# Refining a Nanobody Against a LytR/AlgR-Family Regulator

## The target and its site

The target is a LytR/AlgR-family response regulator transcription factor from unclassified Algoriphagus, and the sequence shown may be only one domain of it. Proteins of this family typically bind DNA to control transcription. Every structure and every binding outcome here is computed, not measured.

Target sequence: MDNKKANTSAIHNNLFIRENGCLIKIKIDEIEFINTEDVNLKIYLKSKQYTLRNPVKDLMRKLPENQFKKVHKFYIVNLKNIETIKRTEIKINRVIIPLSRHYYNEISTSIKKQTISRNQIQ

The binder is a nanobody, a single antibody domain that reaches its target mainly through three loops, CDR1, CDR2 and CDR3.

Starting binder sequence: QVQLVESGGGSVQAGGSLRLSCAASGKIDSILAYGWFRQAPGKEREGVAALFVDSGSTYYADSVKGRFTVSLDNAKNTVYLQMNSLKPEDTALYYCAAGKLATEDSLLPENYDYWGQGTQVTVSA

Backbone model:
Amino acid sequence: MDNKKANTSAIHNNLFIRENGCLIKIKIDEIEFINTEDVNLKIYLKSKQYTLRNPVKDLMRKLPENQFKKVHKFYIVNLKNIETIKRTEIKINRVIIPLSRHYYNEISTSIKKQTISRNQIQ
Amino acid sequence: QVQLVESGGGSVQAGGSLRLSCAASGKIDSILAYGWFRQAPGKEREGVAALFVDSGSTYYADSVKGRFTVSLDNAKNTVYLQMNSLKPEDTALYYCAAGKLATEDSLLPENYDYWGQGTQVTVSA
Repeated sequence: MDNKKANTSAIHNNLFIRENGCLIKIKIDEIEFINTEDVNLKIYLKSKQYTLRNPVKDLMRKLPENQFKKVHKFYIVNLKNIETIKRTEIKINRVIIPLSRHYYNEISTSIKKQTISRNQIQ
Repeated sequence: QVQLVESGGGSVQAGGSLRLSCAASGKIDSILAYGWFRQAPGKEREGVAALFVDSGSTYYADSVKGRFTVSLDNAKNTVYLQMNSLKPEDTALYYCAAGKLATEDSLLPENYDYWGQGTQVTVSA
């Protein structure tokens, strides 16, 4: 009876971009990180990358609200694909992404409820 | 679109020091990592040292730790390799490399996009 809510969420897992005259489908969950330094955005997946000639705000409107976070003035990461977070860097796959001090506090708060505490001291 | 030019190689006796330089030019704003590699005749190219541009973190092969230091002068866009306490086994052609991404395996040549021509270092016993 109430499957329509889940189906609506599933249809937003795909992003279509135009590159070299073609529409290319990108699975949003497979996006690892986005570089915003150049006029053209670079979208990185595990073994390939794509270029997008749109403002970063246009891209972010198409992405799930709580899945992608800015971590550096030039980098946005997919939280689903983070392997480790250190004070100055984030590891995704084998890539080390710089993490600015400002954004460290924000990302730490974003994942707090998913963090397991080991402080069981008597 | 990135050019790397090494200099500072030469001959030195064991125990001596050399400082290699690597001048970077072109679209260097896209570079997140620099590396130094070396290749002796008949051997595979191996990573020596790496530096991440934004964090300043450095990484070294075990064979050179404590003897070699990598550094970056951002104003001159020049990467240095200070080599102290040189040994005959350090004899090799030394290459500077630059990568558009910083990676966990920073001493692997396949993670670098741009390469210099190399500068010879010869250490005599």

Residues in both chains are numbered sequentially from the first one shown. The site on the target combines strands and loops. Phe33, Tyr44, Tyr75, Val95, Ile96 and Pro98 offer greasy or aromatic surface, while Glu37, Asp38, Lys42, Glu89, Lys91 and Arg94 bring charge. Each mutant below is built on the working design, meaning the best binder so far by prediction.

## CDR2 over Ile96 and Pro98

With F52L and D54H in place, predicted binding rises. Both substitutions enter the working design. In CDR2, Phe52 rests on the target's Ile96 and Asp54 on its Pro98, and Leu52 and His54 keep those same partners. The contact partners therefore do not explain the gain. One inference is that a neutral or weakly charged ring suits Pro98 better than a small, negatively charged side chain. The two changes arrive together, so neither can be credited alone.

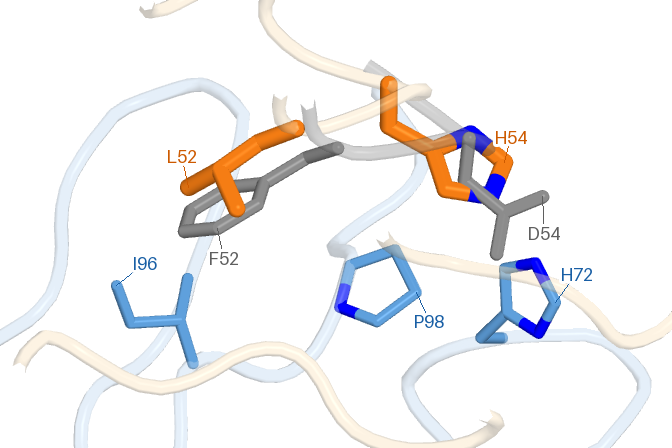
Close-up of F52L and D54H in the binder, with the old side chains in gray, the new ones in orange, and the target's His72, Ile96 and Pro98 in blue. In every panel, a dashed line is a polar contact in that particular model; the text counts only contacts that most of the models share.

## CDR3 alongside Ile96

It is A102V that is being evaluated, and the resulting mutant is predicted to be a looser binder of the target than the working design. The substitution is dropped. Ala102 in CDR3 pairs backbone to backbone with the target's Ile96 and also touches its side chain, and Val102 does both as well. Elsewhere, the binder's Asp105 loses a salt bridge with Arg94, while Asp29 gains one with Lys73. These mixed changes do not clearly explain the loss.

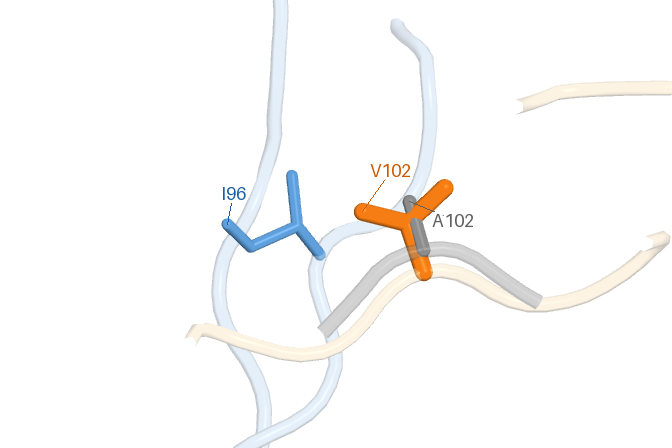
Close-up of A102V in the binder beside the target's Ile96.

## Positions 32 and 101, around Tyr75 and Phe33

The short version for L32R with L101F: likely worse binding. The working design stays as it is. Leu32 in CDR1 nestles against the target's Tyr75 and Pro98. Arg32 gives up that packing for a salt bridge with Glu37 and a hydrogen bond to Tyr75. In CDR3, Phe101 keeps Leu101's contacts with Phe33 and Tyr44 and adds Val95. Lost greasy contact at position 32 may outweigh the new polar links, though the pairing leaves this unproven.

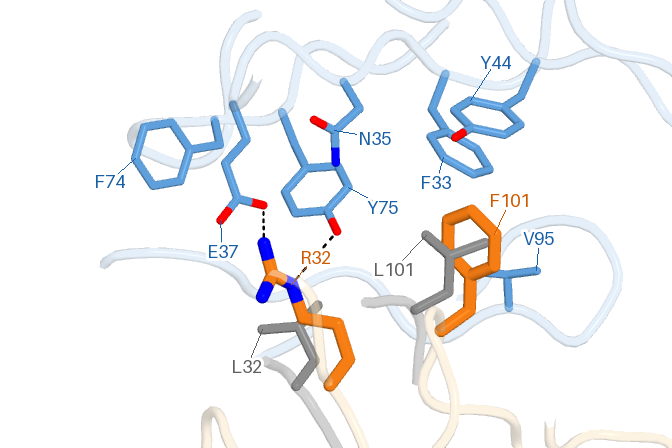
Close-up of L32R and L101F in the binder, with the target's Phe33, Glu37, Tyr44, Tyr75 and Val95 among the residues drawn.

L101Y makes predicted binding much weaker. It is not kept. This mutant isolates position 101, where Leu101 sits against the target's Phe33 and Tyr44. The model finds no reliable placement for the mutant, so the new contacts cannot be read. A plausible inference is that tyrosine's polar hydroxyl is poorly suited to this greasy patch.

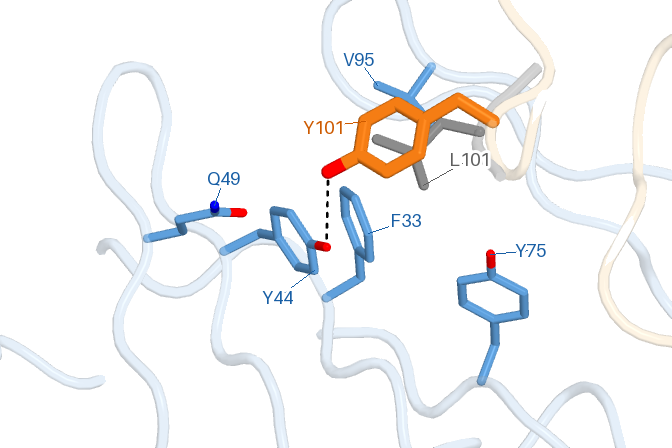
Close-up of L101Y in the binder, with the target's Phe33, Tyr44, Gln49, Tyr75 and Val95.

## The charged side chains of CDR3

Computed K100Q with D105G vs. the working design; outcome strongly negative for binding. Neither substitution is adopted. Lys100 forms a salt bridge with the target's Asp38, and its backbone hydrogen-bonds to Tyr75. Asp105 forms a salt bridge with Arg94 and lies against it. Neutral glutamine and glycine cannot make either salt bridge, which may contribute to the loss. The mutant's pose is too uncertain to show more, or to separate the two effects.

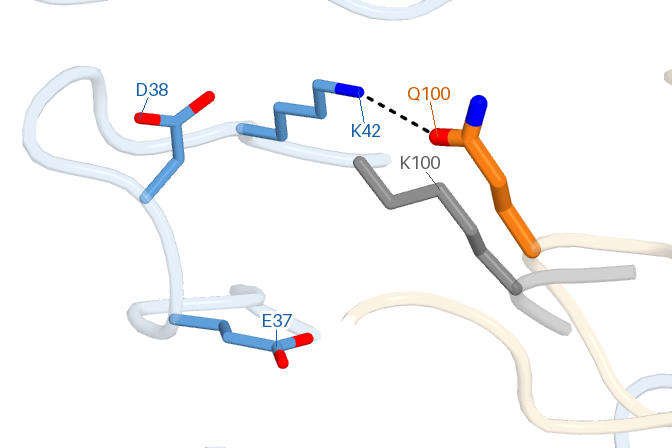
Close-up of K100Q in the binder, near the target's Glu37, Asp38 and Lys42.

With L32N, the binder may well bind the target less avidly. Leu32 remains in the working design. This is CDR1 again, next to the CDR3 charges, and here position 32 changes alone. Asn32 gains a hydrogen bond to the target's Tyr75 but loses Leu32's packing against Tyr75 and Pro98. The likely reason is that the short, polar side chain covers too little of that surface.

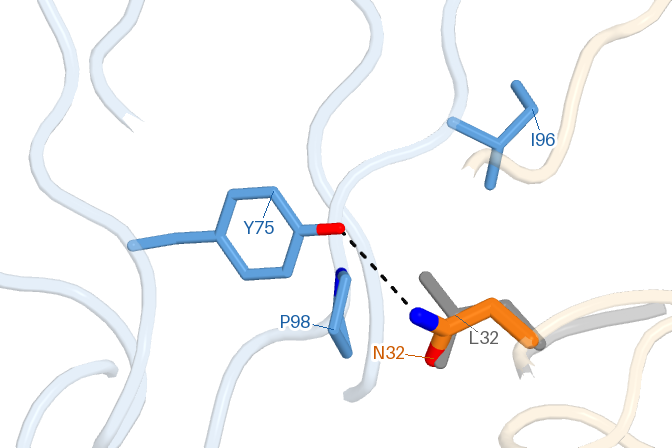
Close-up of L32N in the binder, with the target's Tyr75, Ile96 and Pro98.

With Y59N and D105N in place, predicted binding stays about level. Without a gain, neither substitution is carried forward. Tyr59 in CDR2 only grazes the target's Ile96, and Asn59 has no lasting contact. Asn105 replaces the salt bridge to Arg94 with a hydrogen bond, while His54 now also reaches Thr88. Perhaps a polar link to Arg94 is enough at position 105, although a compensating effect from Y59N cannot be excluded.

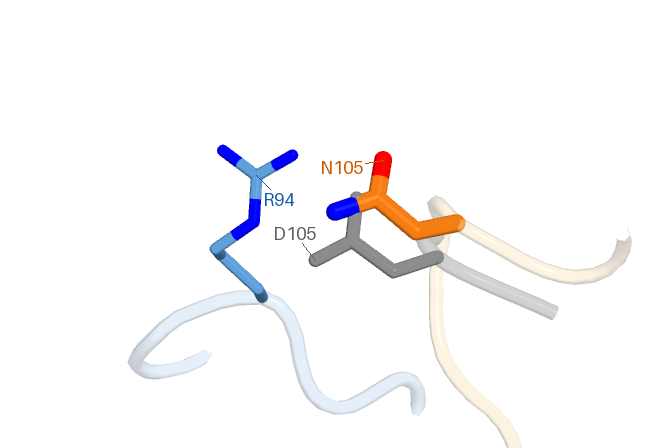
Close-up of D105N in the binder, facing the target's Arg94.

## CDR2 again, and its neighbor Leu101

It is L52Y with H54R that is being evaluated, and the resulting mutant is predicted to be a much looser binder of the target than the working design. Leu52 and His54 stay. They rest on the target's Ile96 and Pro98 respectively. Tyr52 and Arg54 are both larger, and crowding is a possible cause. With no dependable pose for the mutant, that remains a guess, and the two effects cannot be divided.

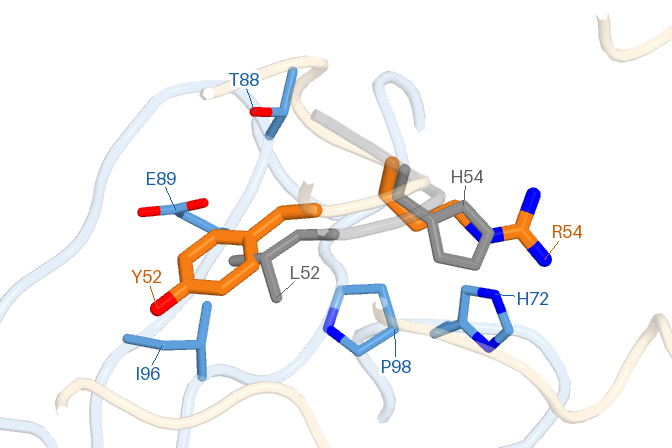
Close-up of L52Y and H54R in the binder, with the target's His72, Thr88, Glu89, Ile96 and Pro98.

The short version for L52M with L101P: likely much worse binding. Both leucines are retained. Leu52 covers the target's Ile96, and Leu101 covers Phe33 and Tyr44. Proline is smaller than leucine and restricts the backbone, so it may disturb CDR3. The structure of the mutant is not settled enough to confirm this, and the share due to Met52 is unknown.

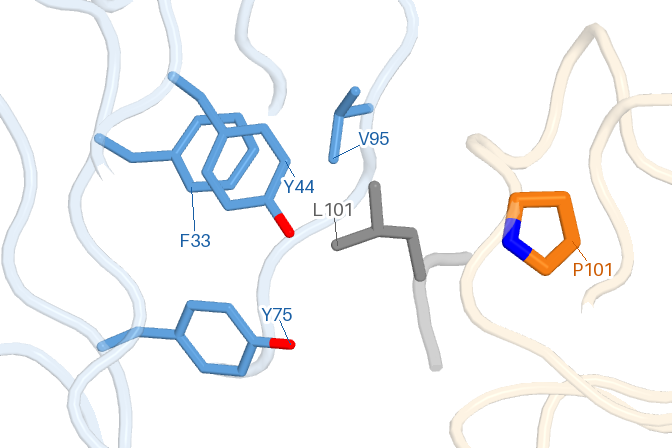
Close-up of L101P in the binder, laid onto the earlier design's pose, with the target's Phe33, Tyr44, Tyr75 and Val95.

## CDR1 and CDR3 side by side

S30D and L101V make predicted binding much weaker. The working design is unchanged. Ser30 in CDR1 makes only slight contact with the target's Glu37, and Leu101 holds its usual place on Phe33 and Tyr44. Asp30 would put a negative charge near a residue of the same charge, while Val101 offers less greasy surface than leucine. Either could hurt, but the uncertain pose does not say which matters.

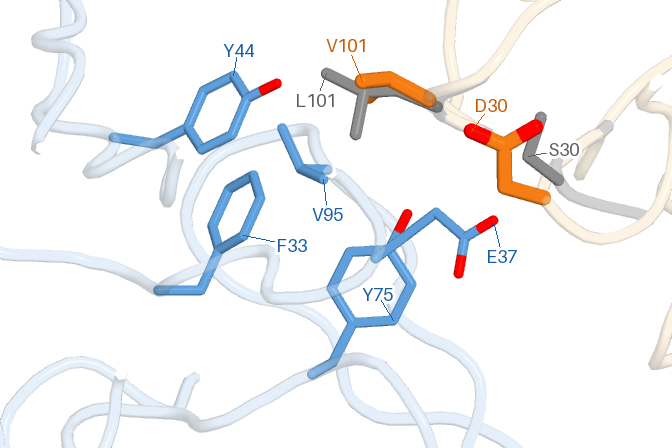
Close-up of S30D and L101V in the binder, with the target's Phe33, Glu37, Tyr44, Tyr75 and Val95.

Computed L32Y with L101W vs. the working design; outcome strongly negative for binding. Both substitutions are left out. Leu32 lies on the target's Tyr75 and Pro98, and Leu101 on Phe33 and Tyr44. Each gives way to a bulkier aromatic side chain, which may not fit the space leucine fills. The mutant has no trustworthy pose in which to check this.

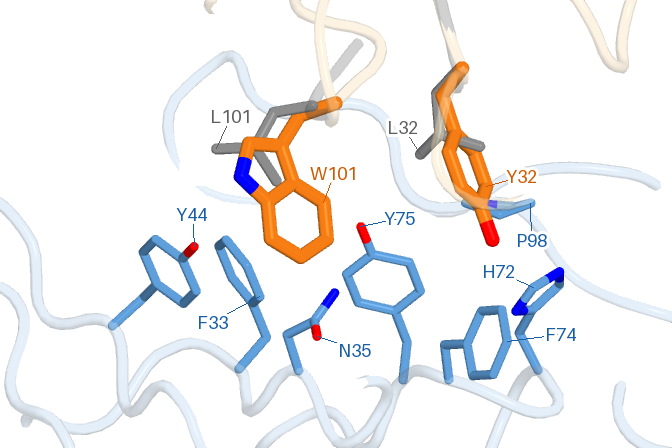
Close-up of L32Y and L101W in the binder, laid onto the earlier design's pose, with the target's Phe33, Tyr44, Tyr75 and Pro98 among the residues drawn.

With S30Y and T103W, the binder may well bind the target more avidly. Both join the working design. Where Ser30 makes only slight contact with Glu37, Tyr30 lies across Glu37 and Phe74 and hydrogen-bonds to Asp38, including its backbone. Trp103 settles on Val95, where Thr103 has only glancing contacts. Lys100 also gains a salt bridge with Glu37. Larger aromatic surfaces plausibly help, though the gain belongs to the pair.

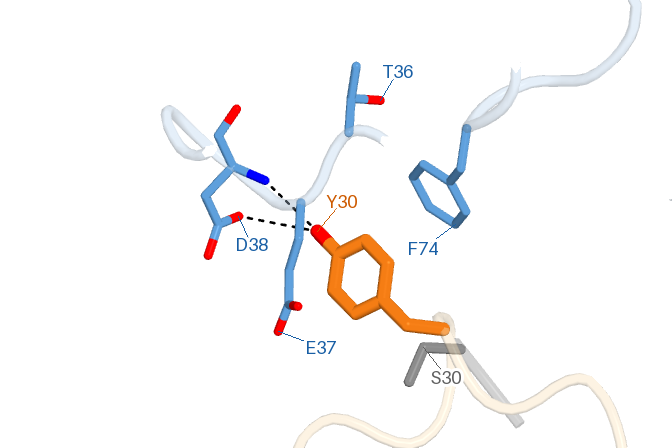
Close-up of S30Y in the binder, with the target's Thr36, Glu37, Asp38 and Phe74.

## Polar and charged contacts at the rim

With K27N and H54K in place, predicted binding falls sharply. Lys27 and His54 are kept. Lys27 in CDR1 forms a salt bridge with the target's Asp38, and Asn27 has no stable contact. His54 touches Thr88, Glu89 and Pro98 and hydrogen-bonds to Glu89, whereas Lys54 retains only Pro98. Tyr30 also loses some of its contacts. Loss of the charge pair at Asp38 is a likely contributor, but its share is unknown.

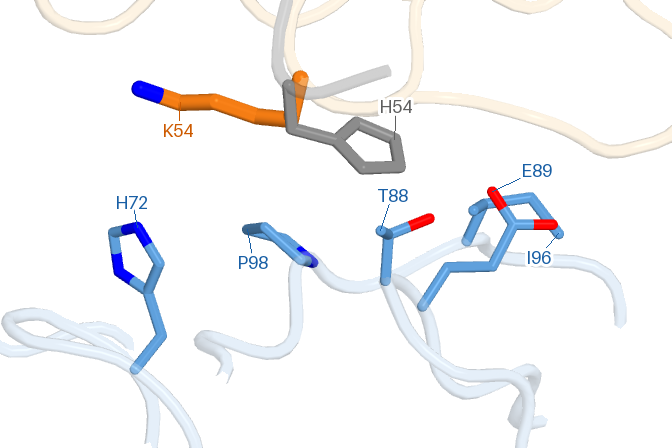
Close-up of H54K in the binder, with the target's His72, Thr88, Glu89, Ile96 and Pro98.

It is D29S with A102Y that is being evaluated, and the resulting mutant is predicted to be a much looser binder of the target than the working design. Neither substitution survives. Ser29 loses most of Asp29's contact with the target's Phe74, and His54 loses its hydrogen bond to Glu89. Tyr102 preserves both the backbone pairing and the side-chain contact with Ile96. These modest changes do not account for so large a drop.

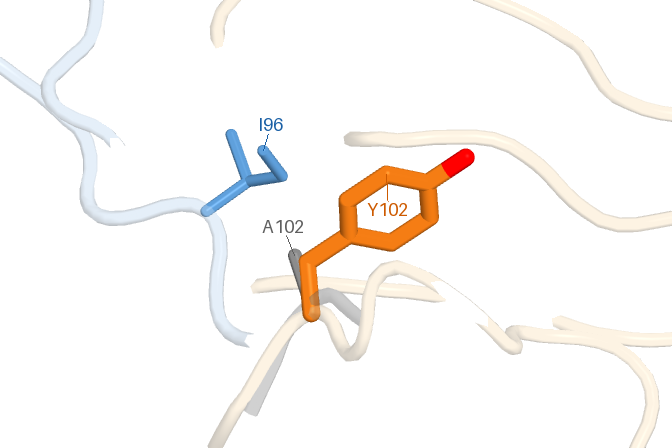
Close-up of A102Y in the binder beside the target's Ile96.

The short version for H54D with W103T: likely much worse binding. The working design keeps His54 and Trp103. Asp54 holds on to Pro98 but loses Thr88 and the contacts with Glu89, whose negative charge it shares. Thr103 gives up Trp103's firm contact with Val95. Glu104 gains contacts with Lys91 and Ile96, evidently without making up the difference. Charge repulsion and lost aromatic surface are both plausible causes.

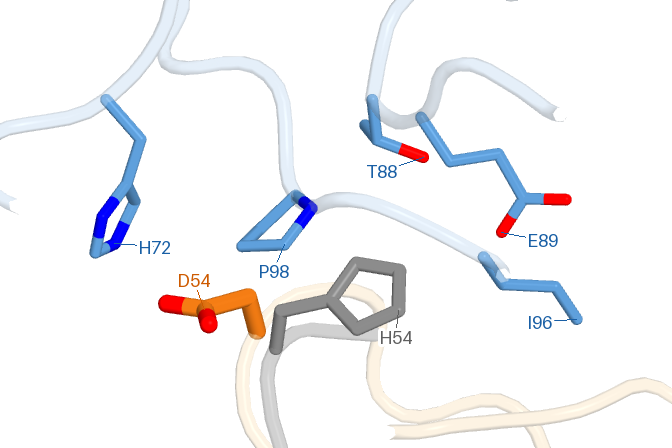
Close-up of H54D in the binder, with the target's His72, Thr88, Glu89, Ile96 and Pro98.

## The core of CDR3

L101P and A102V make predicted binding much weaker. Leu101 and Ala102 remain. In the current working design, Leu101 touches the target's Phe33, Tyr44, Tyr75 and Val95, and Ala102 pairs with the backbone of Ile96. Proline's smaller, rigid ring may suit this spot poorly. No clear pose emerges for the mutant, so the separate effects stay hidden.

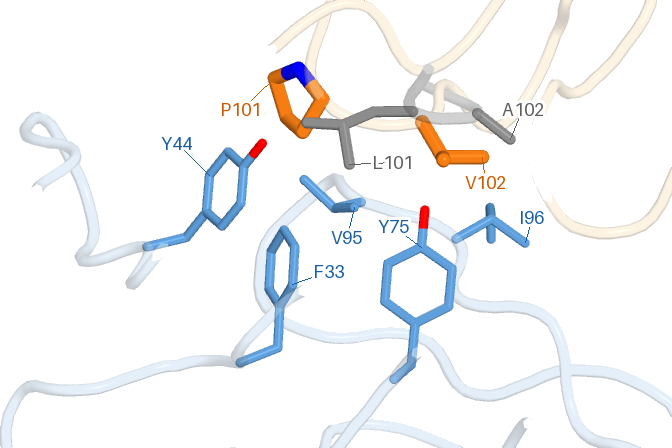
Close-up of L101P and A102V in the binder, with the target's Phe33, Tyr44, Tyr75, Val95 and Ile96.

Computed Y30S with E104Y vs. the working design; outcome strongly negative for binding. Tyr30 and Glu104 stay. Ser30 loses the packing on Phe74 and the hydrogen bonds to Asp38. Tyr104 still lies against Lys91 and Arg94 and keeps the backbone pairing with Arg94, but an uncharged side chain cannot form Glu104's salt bridge with Lys91. Lys100 loses its salt bridge with Glu37 too. These losses fit the result without ranking the two substitutions.

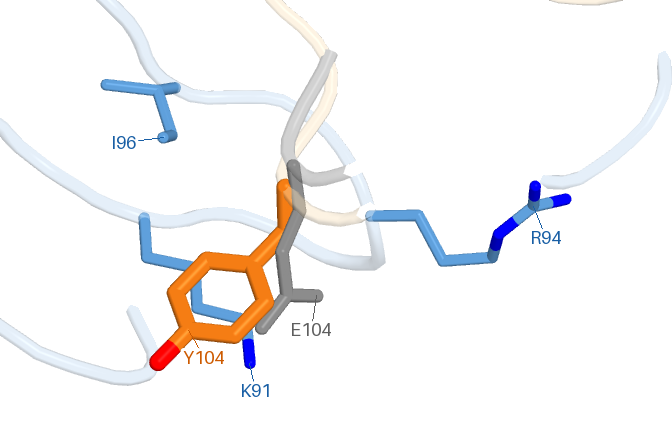
Close-up of E104Y in the binder, with the target's Lys91, Arg94 and Ile96.

## CDR1 at Tyr75 and Pro98

With L32Q, the binder may well bind the target more avidly. The substitution is carried forward. Gln32 keeps Leu32's contacts with the target's Tyr75 and Pro98, which the shorter Asn32 does not. Nearby, Tyr30 also settles against Asp38, and His54 exchanges its hydrogen bond to Glu89 for one to the backbone of Leu99. Preserved packing explains why glutamine is tolerated; the source of the extra gain is less certain.

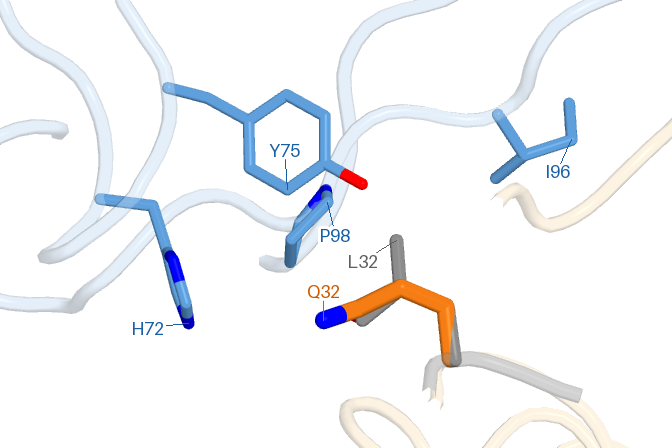
Close-up of L32Q in the binder, with the target's His72, Tyr75, Ile96 and Pro98.

## What this site asks of a binder

The best design combines F52L, D54H, S30Y, T103W and L32Q. It is predicted to bind far better than the starting binder, and its modelled interface is confident.

Final binder sequence: QVQLVESGGGSVQAGGSLRLSCAASGKIDYIQAYGWFRQAPGKEREGVAALLVHSGSTYYADSVKGRFTVSLDNAKNTVYLQMNSLKPEDTALYYCAAGKLAWEDSLLPENYDYWGQGTQVTVSA

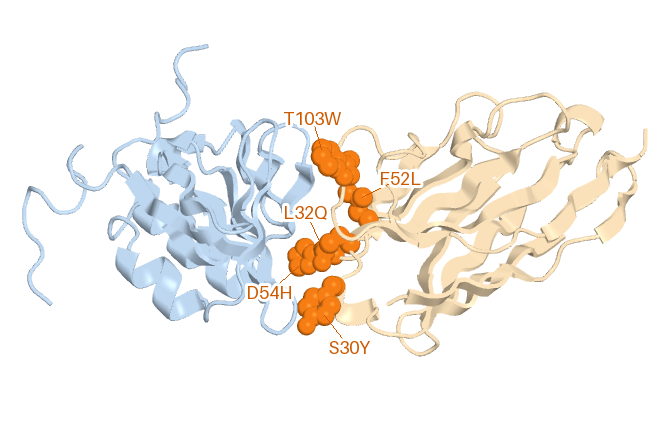
The whole final complex, with the target in pale blue, the binder in pale orange, and the side chains that differ from the start as orange spheres.

The predictions favor a greasy center framed by matched charges. Leu101 anchors the center against the target's Phe33, Tyr44, Tyr75 and Val95. Tyrosine alone is predicted to be much worse there, and every other replacement tried also loses, though always in company. Beside it, Ala102 pairs with the backbone of Ile96. Valine alone is predicted to weaken binding, so a small side chain looks safest.

Position 32 needs enough length to cover Tyr75 and Pro98. Glutamine manages this, while asparagine falls short. Arginine and tyrosine also lose, but alongside changes at 101. At position 30, tyrosine is favored for its reach to Glu37, Asp38 and Phe74, and at 103, tryptophan for its contact with Val95. The evidence for both comes from paired changes.

In CDR2, leucine at 52 and histidine at 54 suit Ile96 and the Thr88 to Leu99 region. Aspartate, lysine and arginine at 54 all appear in losing pairs, so their individual costs are unknown.

Around the rim, the predictions favor positive charge at 27 and 100, facing Asp38 and Glu37, even though Lys100 also sits near the like-charged Lys42. They favor negative charge at 104, facing Lys91. At 105, aspartate bonds with Arg94, but asparagine may serve about as well. The choices to avoid are swapping Leu101, enlarging Ala102, and giving up these charge pairs without a replacement contact.